# An antibody Fv against a bacterial nuclear transport factor 2 family protein

Target: MNTNENNNALVIAKAYFEAMANKDIEKLMTLVSDKVTTTSPLGNLEGRESFQNFAEGFARMINKLTLITAFGDNKEAVIVYHSNTIPVPDATVAEYIVVEDNKISSVQVIYDGTPFAAYAATQSKH

Starting Fv: VH: QVQLLESGGKLVKPGGSLRLSCAASGFKIDNAGMIWIRQAPGKGLEWISYISKRGSKIIYADSLMGRFTISRDNAKNSLYLQMNSLRTEDTAVYYCARDLLAVKKDKDEDEEFAHWGQGTLVTVSS VL: DIVMTQSPLSLPVTPGEPASISCRSSQSLSLLLFLLGFEWYLQKPGQSPQLLIYLLSVRASGVPDRFSGSGSGTDFTLKISRVEAEDAGVYYCMQLWAYRRTFGGGTKVEIK

In silico complex, binder last:
Amino acid sequence: MNTNENNNALVIAKAYFEAMANKDIEKLMTLVSDKVTTTSPLGNLEGRESFQNFAEGFARMINKLTLITAFGDNKEAVIVYHSNTIPVPDATVAEYIVVEDNKISSVQVIYDGTPFAAYAATQSKH
Amino acid sequence: QVQLLESGGKLVKPGGSLRLSCAASGFKIDNAGMIWIRQAPGKGLEWISYISKRGSKIIYADSLMGRFTISRDNAKNSLYLQMNSLRTEDTAVYYCARDLLAVKKDKDEDEEFAHWGQGTLVTVSS
Amino acid sequence: DIVMTQSPLSLPVTPGEPASISCRSSQSLSLLLFLLGFEWYLQKPGQSPQLLIYLLSVRASGVPDRFSGSGSGTDFTLKISRVEAEDAGVYYCMQLWAYRRTFGGGTKVEIK
């Protein structure tokens, strides 16, 4: 195989990160399959519509995402990034991304949910 | 100075058509989703349509029943609403607005709000 | 569509007194990220609406700290700690938790 076919999931995962960091949800949706599944500390999502709703909600909260590192091959990749959001200014997030037929077929989002839960608790106090 | 200015509102007979325009000045709309909202005389606000920054996602309120078409021309920095088969219940002030999605907190915060235009009155009457 | 029900419909207030406006959703908005898809707007007499609160509780730029938003599940509240004359107008909640956005019916705040 030529070098463009090596690390295909890595290339797609980096494009995924850049689209999210730029809040470009339209570009992000070109990278995911119709059957995309998402797992996260907040729950699981199935399909493009649920993924898009989640991505739009997250984008509204983003101040800045900064890539720390990315690794991957033709089938799967991991991105690790710093997340500065309005609820939680300082979080480290990892995303495990699987690619099938040049589209993201699954995303597993990994982060410490405790600061987000603490923020949510402050919202109901009035 | 940042401004959204709606135009094209006028008196139209039931069954008629009308095209509204919304021109932005002082900022570019190509980095944000755009929204139409209406307010019937003496009534509350009704969200009616959304278009994403490049137009790949378009959403309408069910109440429109397919009669309206949102569009944008980013090169002209403008948003449009084509209204067909107008009914008396479509009588309202129509506002355009910029979605908040593109705003980053660590940038110029004075520029981060959803910007609403001043509105244009559409009257549908026999 | 998610129905947003505001109360009261009209709220006469003496300057300097607190005010509280309630908004109730027809479905729970309880998922953490989607909980933040909630906004408050003020329409002053003769003006276009202006954003007061976004992400449930974050004040928009230039909005005084006497305004605060809170809530969870189906129950959401906008509070004004000390009402001033310039606060008169109609207040609207809006959810953007679902892909179709919906406004509440409005609460008219009148200064006595």
């Amino acid at each position: 195989m030529n070098t463009n076919e090596n690390n295909n999931a890595l290339v797609i995962a980096k494009a995924y990160f850049e689209a999210m960091a730029n809040k470009d949800i339209e570009k992000l949706m070109t990278l995911v399959s119709d059957k995309v599944t998402t797992t996260s500390p907040l729950g699981n999502l199935e399909g493009r519509e649920s993924f898009q709703n989640f991505a739009e909600g997250f984008a509204r909260m983003i101040n800045k995402l900064t890539l720390i590192t990315a690794f991957g091959d033709n089938k799967e990749a991991v991105i690790v990034y710093h997340s500065n959001t309005i609820p939680v200014p300082d979080a480290t997030v990892a995303e495990y991304i699987v690619v099938e037929d040049n589209k993201i077929s699954s995303v597993q989002v990994i982060y410490d949910g405790t600061p987000f839960a603490a923020y949510a608790a402050t919202q109901s106090k009035h | 100075q940042v401004q959204l200015l709606e135009s094209g509102g006028k008196l139209v007979k039931p069954g008629g058509s009308l095209r509204l325009s919304c021109a932005a000045s002082g900022f570019k709309i190509d980095n944000a989703g755009m929204i139409w909202i209406r307010q019937a005389p003496g009534k509350g606000l009704e969200w009616i349509s959304y278009i994403s920054k490049r137009g790949s996602k378009i959403i309408y309120a069910d109440s429109l029943m397919g009669r309206f078409t949102i569009s944008r021309d980013n090169a002209k920095n403008s948003l449009y609403l084509q209204m067909n088969s107008l009914r008396t219940e479509d009588t309202a002030v129509y506002y355009c607005a910029r979605d908040l999605l593109a705003v980053k907190k660590d940038k110029d915060e004075d520029e981060e709000f959803a910007h609403w235009g001043q509105g244009t009155l559409v009257t549908v009457s026999s | 569509d998610i129905v947003m029900t505001q109360s009261p419909l009209s709220l006469p207030v003496t300057p300097g007194e607190p005010a509280s406006i309630s908004c109730r959703s027809s479905q729970s908005l309880s998922l953490l990220l989607f909980l933040l898809g909630f906004e408050w707007y003020l329409q002053k007499p003769g003006q276009s609406p202006q954003l007061l609160i976004y992400l449930l509780s974050v004040r928009a730029s230039g909005v005084p700290d006497r305004f605060s938003g809170s809530g969870s599940g189906t129950d959401f509240t906008l509070k004004i700690s000390r009402v001033e004359a310039e606060d008169a107008g109609v207040y609207y909640c809006m959810q953007l938790w679902a892909y179709r956005r919906t406004f509440g019916g409005g609460t008219k705040v009148e200064i006595k």

The site was mostly helical. VH met the target's D24, E26 and R60, while VL covered L42, F54 and M61 and reached Q123. Binder residues are marked VH or VL and numbered sequentially along each chain; unmarked residues are the target's.

All structures and binding outcomes here were computed, not measured. Each mutant was compared with the parent, the best design up to that point.

## 1. VL L31N

VL L31, in CDR-L1, had no steady contact. This mutant came out ahead in the prediction and became the parent. Asparagine only grazed L42, but VL L32 gained F116 and VL L33 gained G57, suggesting a better-seated loop.

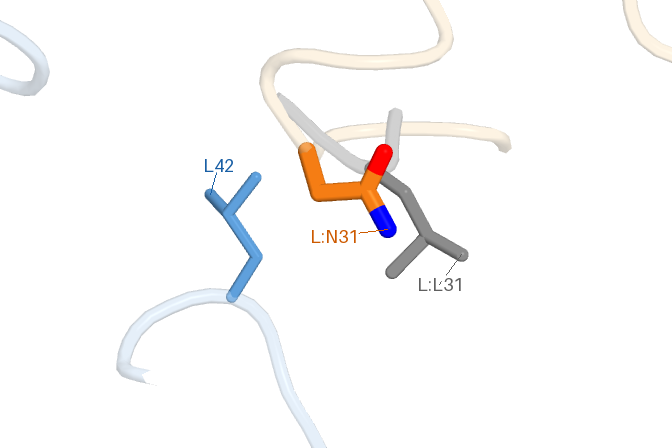
VL L31N beside L42, with the old side chain gray, the new one orange and target residues blue. The close-ups each come from a single predicted structure, whose polar contacts are dashed; only those that persist from model to model count as bonds in the text.

## 2. VH K53R, VH L101Q, VL L55I

VH K53 touched D24 and E26, VH L101 lay against R60, and VL L55 against R60 and I86. The prediction put this mutant far behind. Arginine hydrogen-bonded to the K23 backbone, glutamine added E56, and isoleucine traded I86 for M61. The pose shifted and VH K57 lost its E56 salt bridge, with no single replacement clearly responsible.

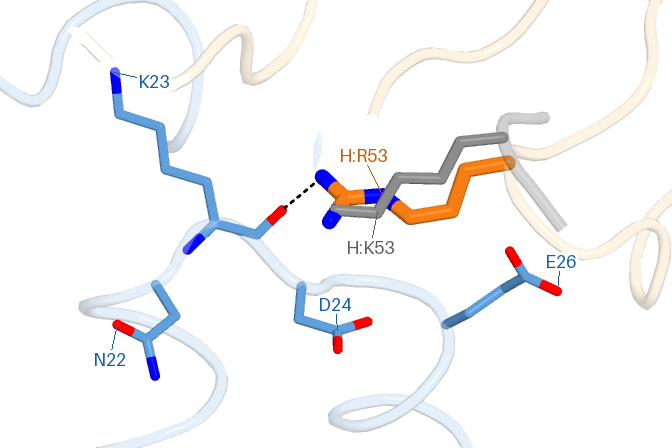
VH K53R with N22, K23, D24 and E26.

## 3. VL L33I, VL L56V

VL L33 rested on F54 and G57, and VL L56 on Q123. The pair came out behind in the prediction. Isoleucine kept only F54, and the shorter valine hardly reached Q123, so thinner packing may have been the cost.

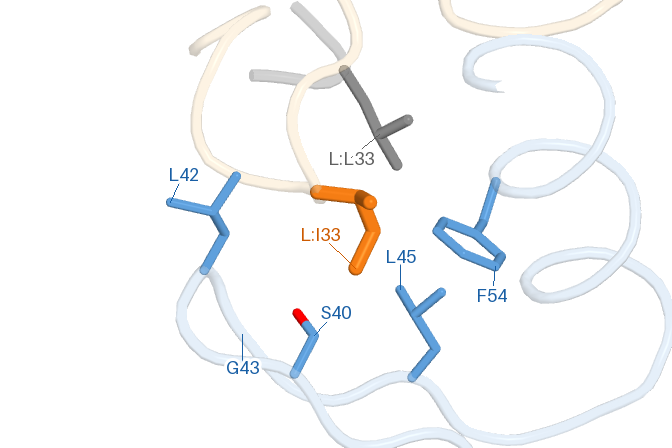
VL L33I with S40, L42, G43, L45 and F54, the old binder overlaid on the new pose.

## 4. VH K57G, VL L56F, VL L96I

VH K57 touched Q52 and salt-bridged E56, VL L56 met Q123, and VL L96 met R60. Predicted binding fell far behind, and the pose moved. Phenylalanine retained Q123, but glycine surrendered lysine's contacts and isoleucine merely brushed N53 and R60, probably weakening the hold on that helix.

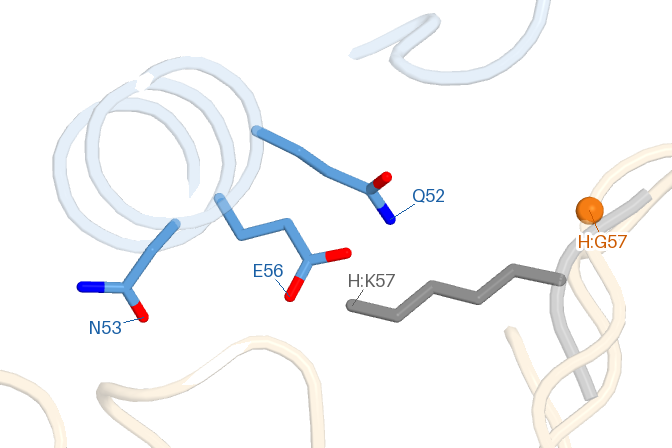
VH K57G with Q52, N53 and E56.

## 5. VH K53R, VL L55A, VL Y99W

VH K53 contacted D24 and E26, VL L55 contacted R60 and I86, and VL Y99 touched E49. In the prediction, this mutant trailed the parent. Arginine salt-bridged D24 and tryptophan added Q52, but alanine lost R60 and scarcely met I86, which may have outweighed those gains.

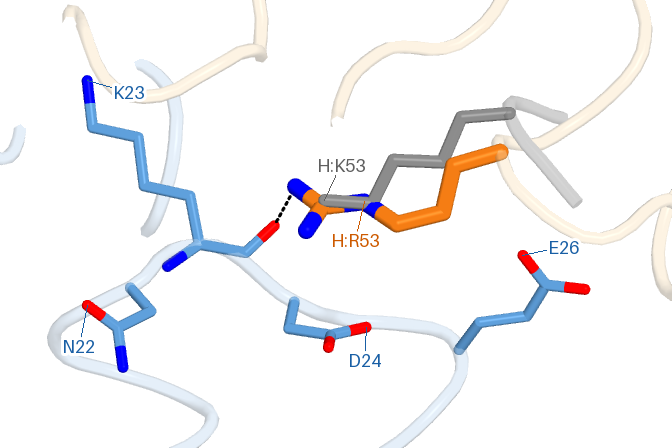
VH K53R with N22, K23, D24 and E26.

## 6. VH K57Y, VL L33I, VL L35M

VH K57 engaged Q52 and E56, VL L33 covered F54 and G57, and VL L35 grazed Q123. Together the replacements came out ahead in the prediction and were carried forward. Tyrosine kept Q52 without the salt bridge. Isoleucine spread across L42, F54, G57, F58 and M61, while the long, flexible methionine lay on A120 and Q123. Fuller hydrophobic packing plausibly helped, although mutant 3 suggested that VL L33I depended on its companions.

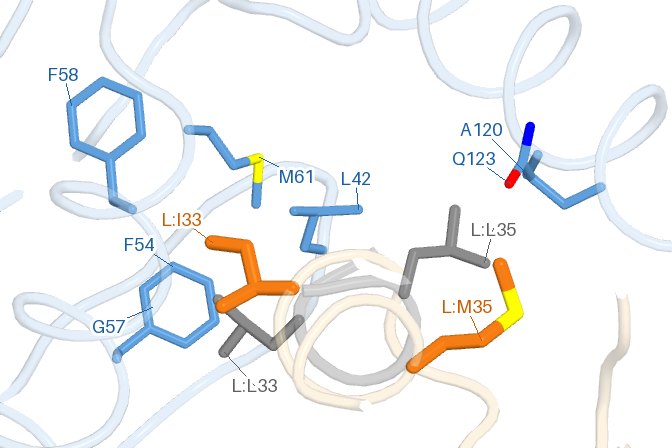
VL L33I and VL L35M with L42, F54, G57, F58, M61, A120 and Q123.

## 7. VH D99E, VH K105Q, VL L32F

VH D99 salt-bridged R60, VH K105 had no steady partner, and VL L32 sat on F116 and A120. This combination finished behind in the prediction. Neither new VH residue made steady contact, and phenylalanine exchanged F116 for P87 and Y119. Glutamate preserved the charge but not the bridge, so side-chain length may have mattered.

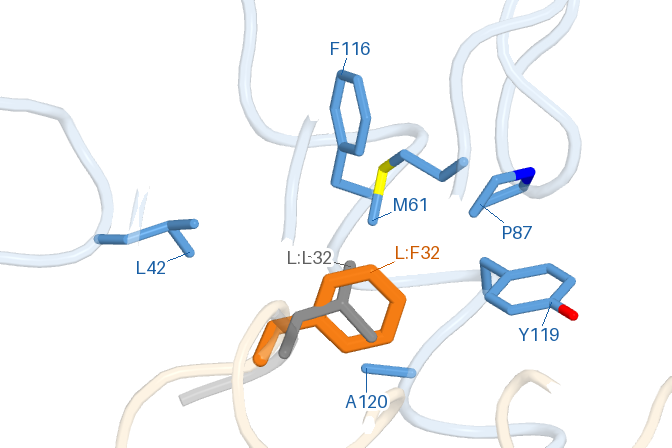
VL L32F with L42, M61, P87, F116, Y119 and A120.

## 8. VH R54G, VH L101V

VH R54 formed salt bridges with D24 and E26, and VH L101 touched K23, A59 and R60. The prediction placed the mutant behind. Valine retained leucine's partners, whereas glycine kept only a backbone hydrogen bond to E26, making lost charge pairing the likelier cause.

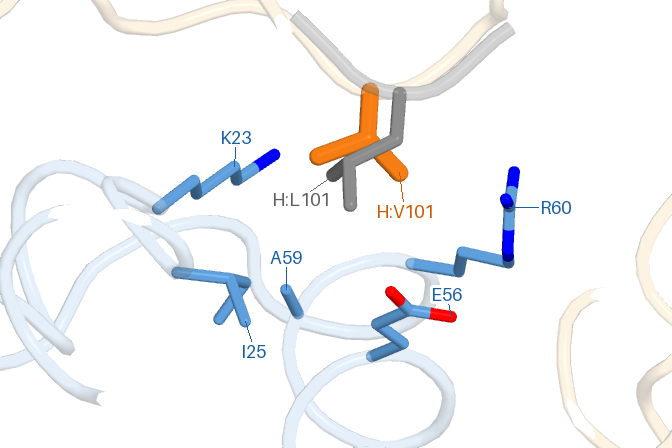
VH L101V with K23, I25, E56, A59 and R60.

## 9. VH R54N, VL L55F, VL L56F

VH R54 paired with D24 and E26, VL L55 touched R60 and I86, and VL L56 touched Q123. This mutant came out far behind in the prediction. Asparagine hydrogen-bonded to E26 but offered no charge. VL F55 moved onto M61, I86 and P87, and VL F56 lost Q123. Missing salt bridges and added bulk could both have shifted the pose.

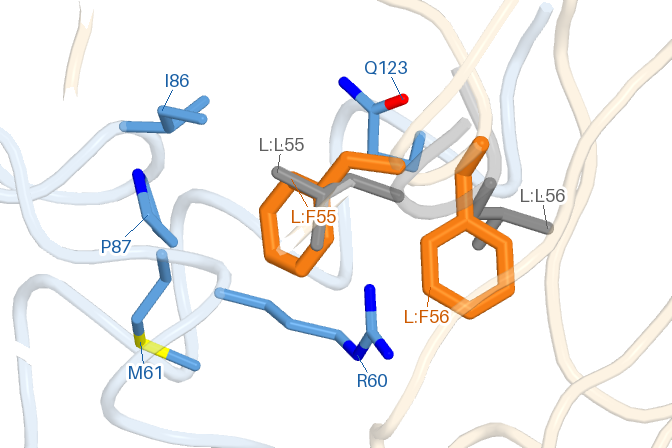
VL L55F and VL L56F with R60, M61, I86, P87 and Q123.

## 10. VH K53P, VH S56T

VH K53 salt-bridged D24, and both it and VH S56 hydrogen-bonded to E26. The pair moved ahead in the prediction, giving a new parent. Proline barely met E26, while threonine preserved serine's bonds and added packing. VH E112 gained K23, and VH K104 left that like charge. These gains, or a stiffer CDR-H2, may have offset lysine's lost bonds.

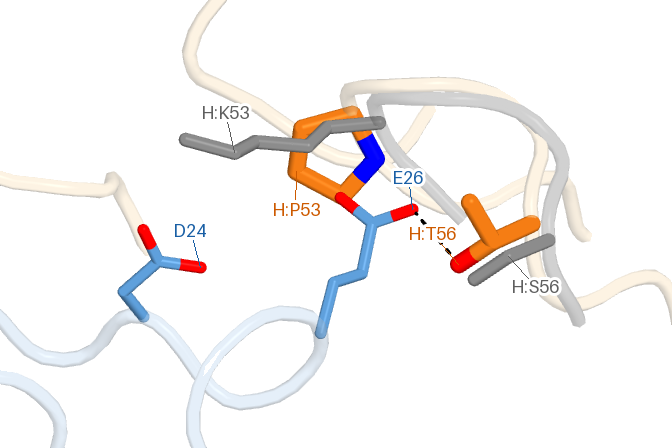
VH S56T and VH K53P with D24 and E26.

## 11. VH S52G, VH D99G, VL L96P

VH S52 hydrogen-bonded to E26, VH D99 bridged to R60, and VL L96 leaned on R60. The prediction left this mutant far behind. Proline still touched R60, but the glycines removed the hydroxyl and carboxylate, probably loosening both polar anchors.

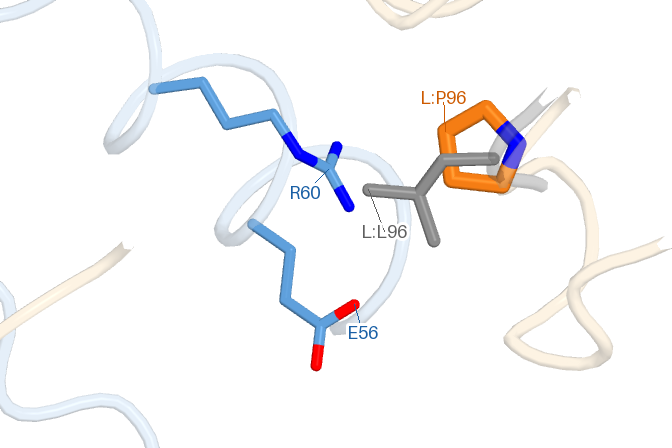
VL L96P with E56 and R60.

## 12. VH I29F, VH V103K, VL L56I

VH I29 had no steady contact, VH V103 touched D24, and VL L56 touched Q123. These replacements came out behind in the prediction. Phenylalanine found no partner, lysine met D24 without a salt bridge, and isoleucine only skimmed Q123. CDR-L1 also lost contacts, including VL N31's hydrogen bond to the L42 backbone, which may have contributed.

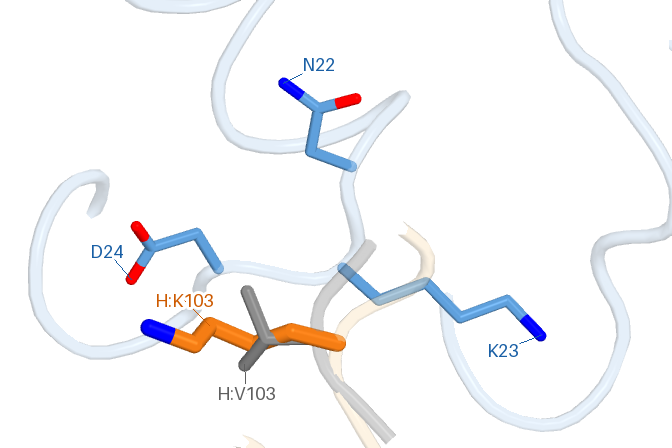
VH V103K with N22, K23 and D24.

## 13. VH S52D, VH V103I, VL R101P

VH S52 bonded to E26, VH V103 rested on D24, and VL R101 sat near the like-charged R60. The mutant landed far behind in the prediction, with no reliable pose from which to read contacts. Aspartate might have repelled E26, or proline distorted CDR-L3.

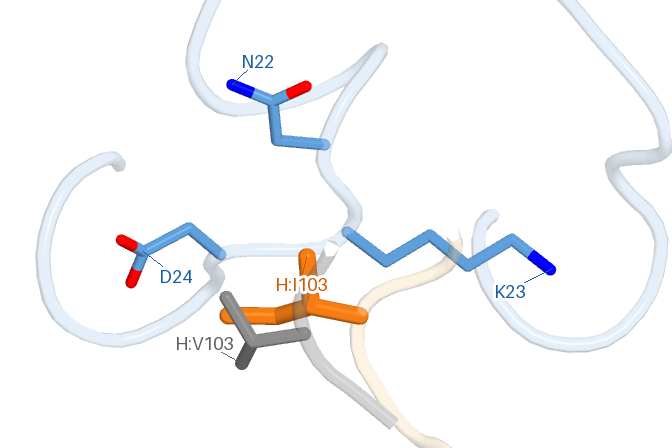
VH V103I with N22, K23 and D24, overlaid on the parent's pose.

## 14. VL A98Q, VL Y99G

VL A98 brushed N53, and VL Y99 lay on Q52 and E56. This mutant came out about level in the prediction, so the parent stayed. Glutamine packed against N53 and gained a backbone hydrogen bond there, perhaps balancing the lost tyrosine packing and CDR-L1 contacts.

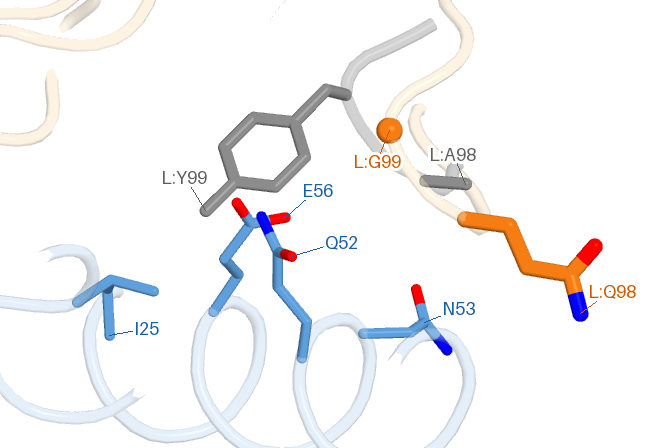
VL Y99G and VL A98Q with I25, Q52, N53 and E56.

## The best design

Mutant 10 came out far ahead of the start in the prediction, with a confidently modelled interface. It carried VH K53P, VH S56T, VH K57Y, VL L31N, VL L33I and VL L35M.

Final Fv: VH: QVQLLESGGKLVKPGGSLRLSCAASGFKIDNAGMIWIRQAPGKGLEWISYISPRGTYIIYADSLMGRFTISRDNAKNSLYLQMNSLRTEDTAVYYCARDLLAVKKDKDEDEEFAHWGQGTLVTVSS VL: DIVMTQSPLSLPVTPGEPASISCRSSQSLSNLIFMLGFEWYLQKPGQSPQLLIYLLSVRASGVPDRFSGSGSGTDFTLKISRVEAEDAGVYYCMQLWAYRRTFGGGTKVEIK

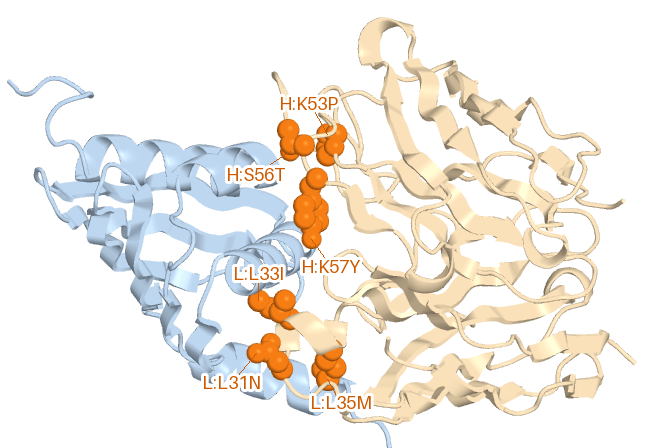
The final complex, with the target pale blue, the binder pale orange and changed side chains as orange spheres.

## What this target wants

Most replacements were tested in groups, so individual preferences remain inferences. Around D24 and E26, the predictions favored hydroxyls at VH 52 and VH 56 and arginine at VH 54, while the charge at VH 53 was dispensable. R60 was best served by aspartate at VH 99, with leucines at VH 101, VL 55 and VL 96.

Across L42, F54, M61, F116 and A120, the predictions favored flexible or branched nonpolar side chains: VL L32, VL I33 and VL M35, beside polar VL N31. Tyrosine at VH 57 suited Q52.

The predictions argued against stripping the polar anchors, placing an acid beside E26, or replacing VL L55 or VL L56; every mutant that did so fell behind.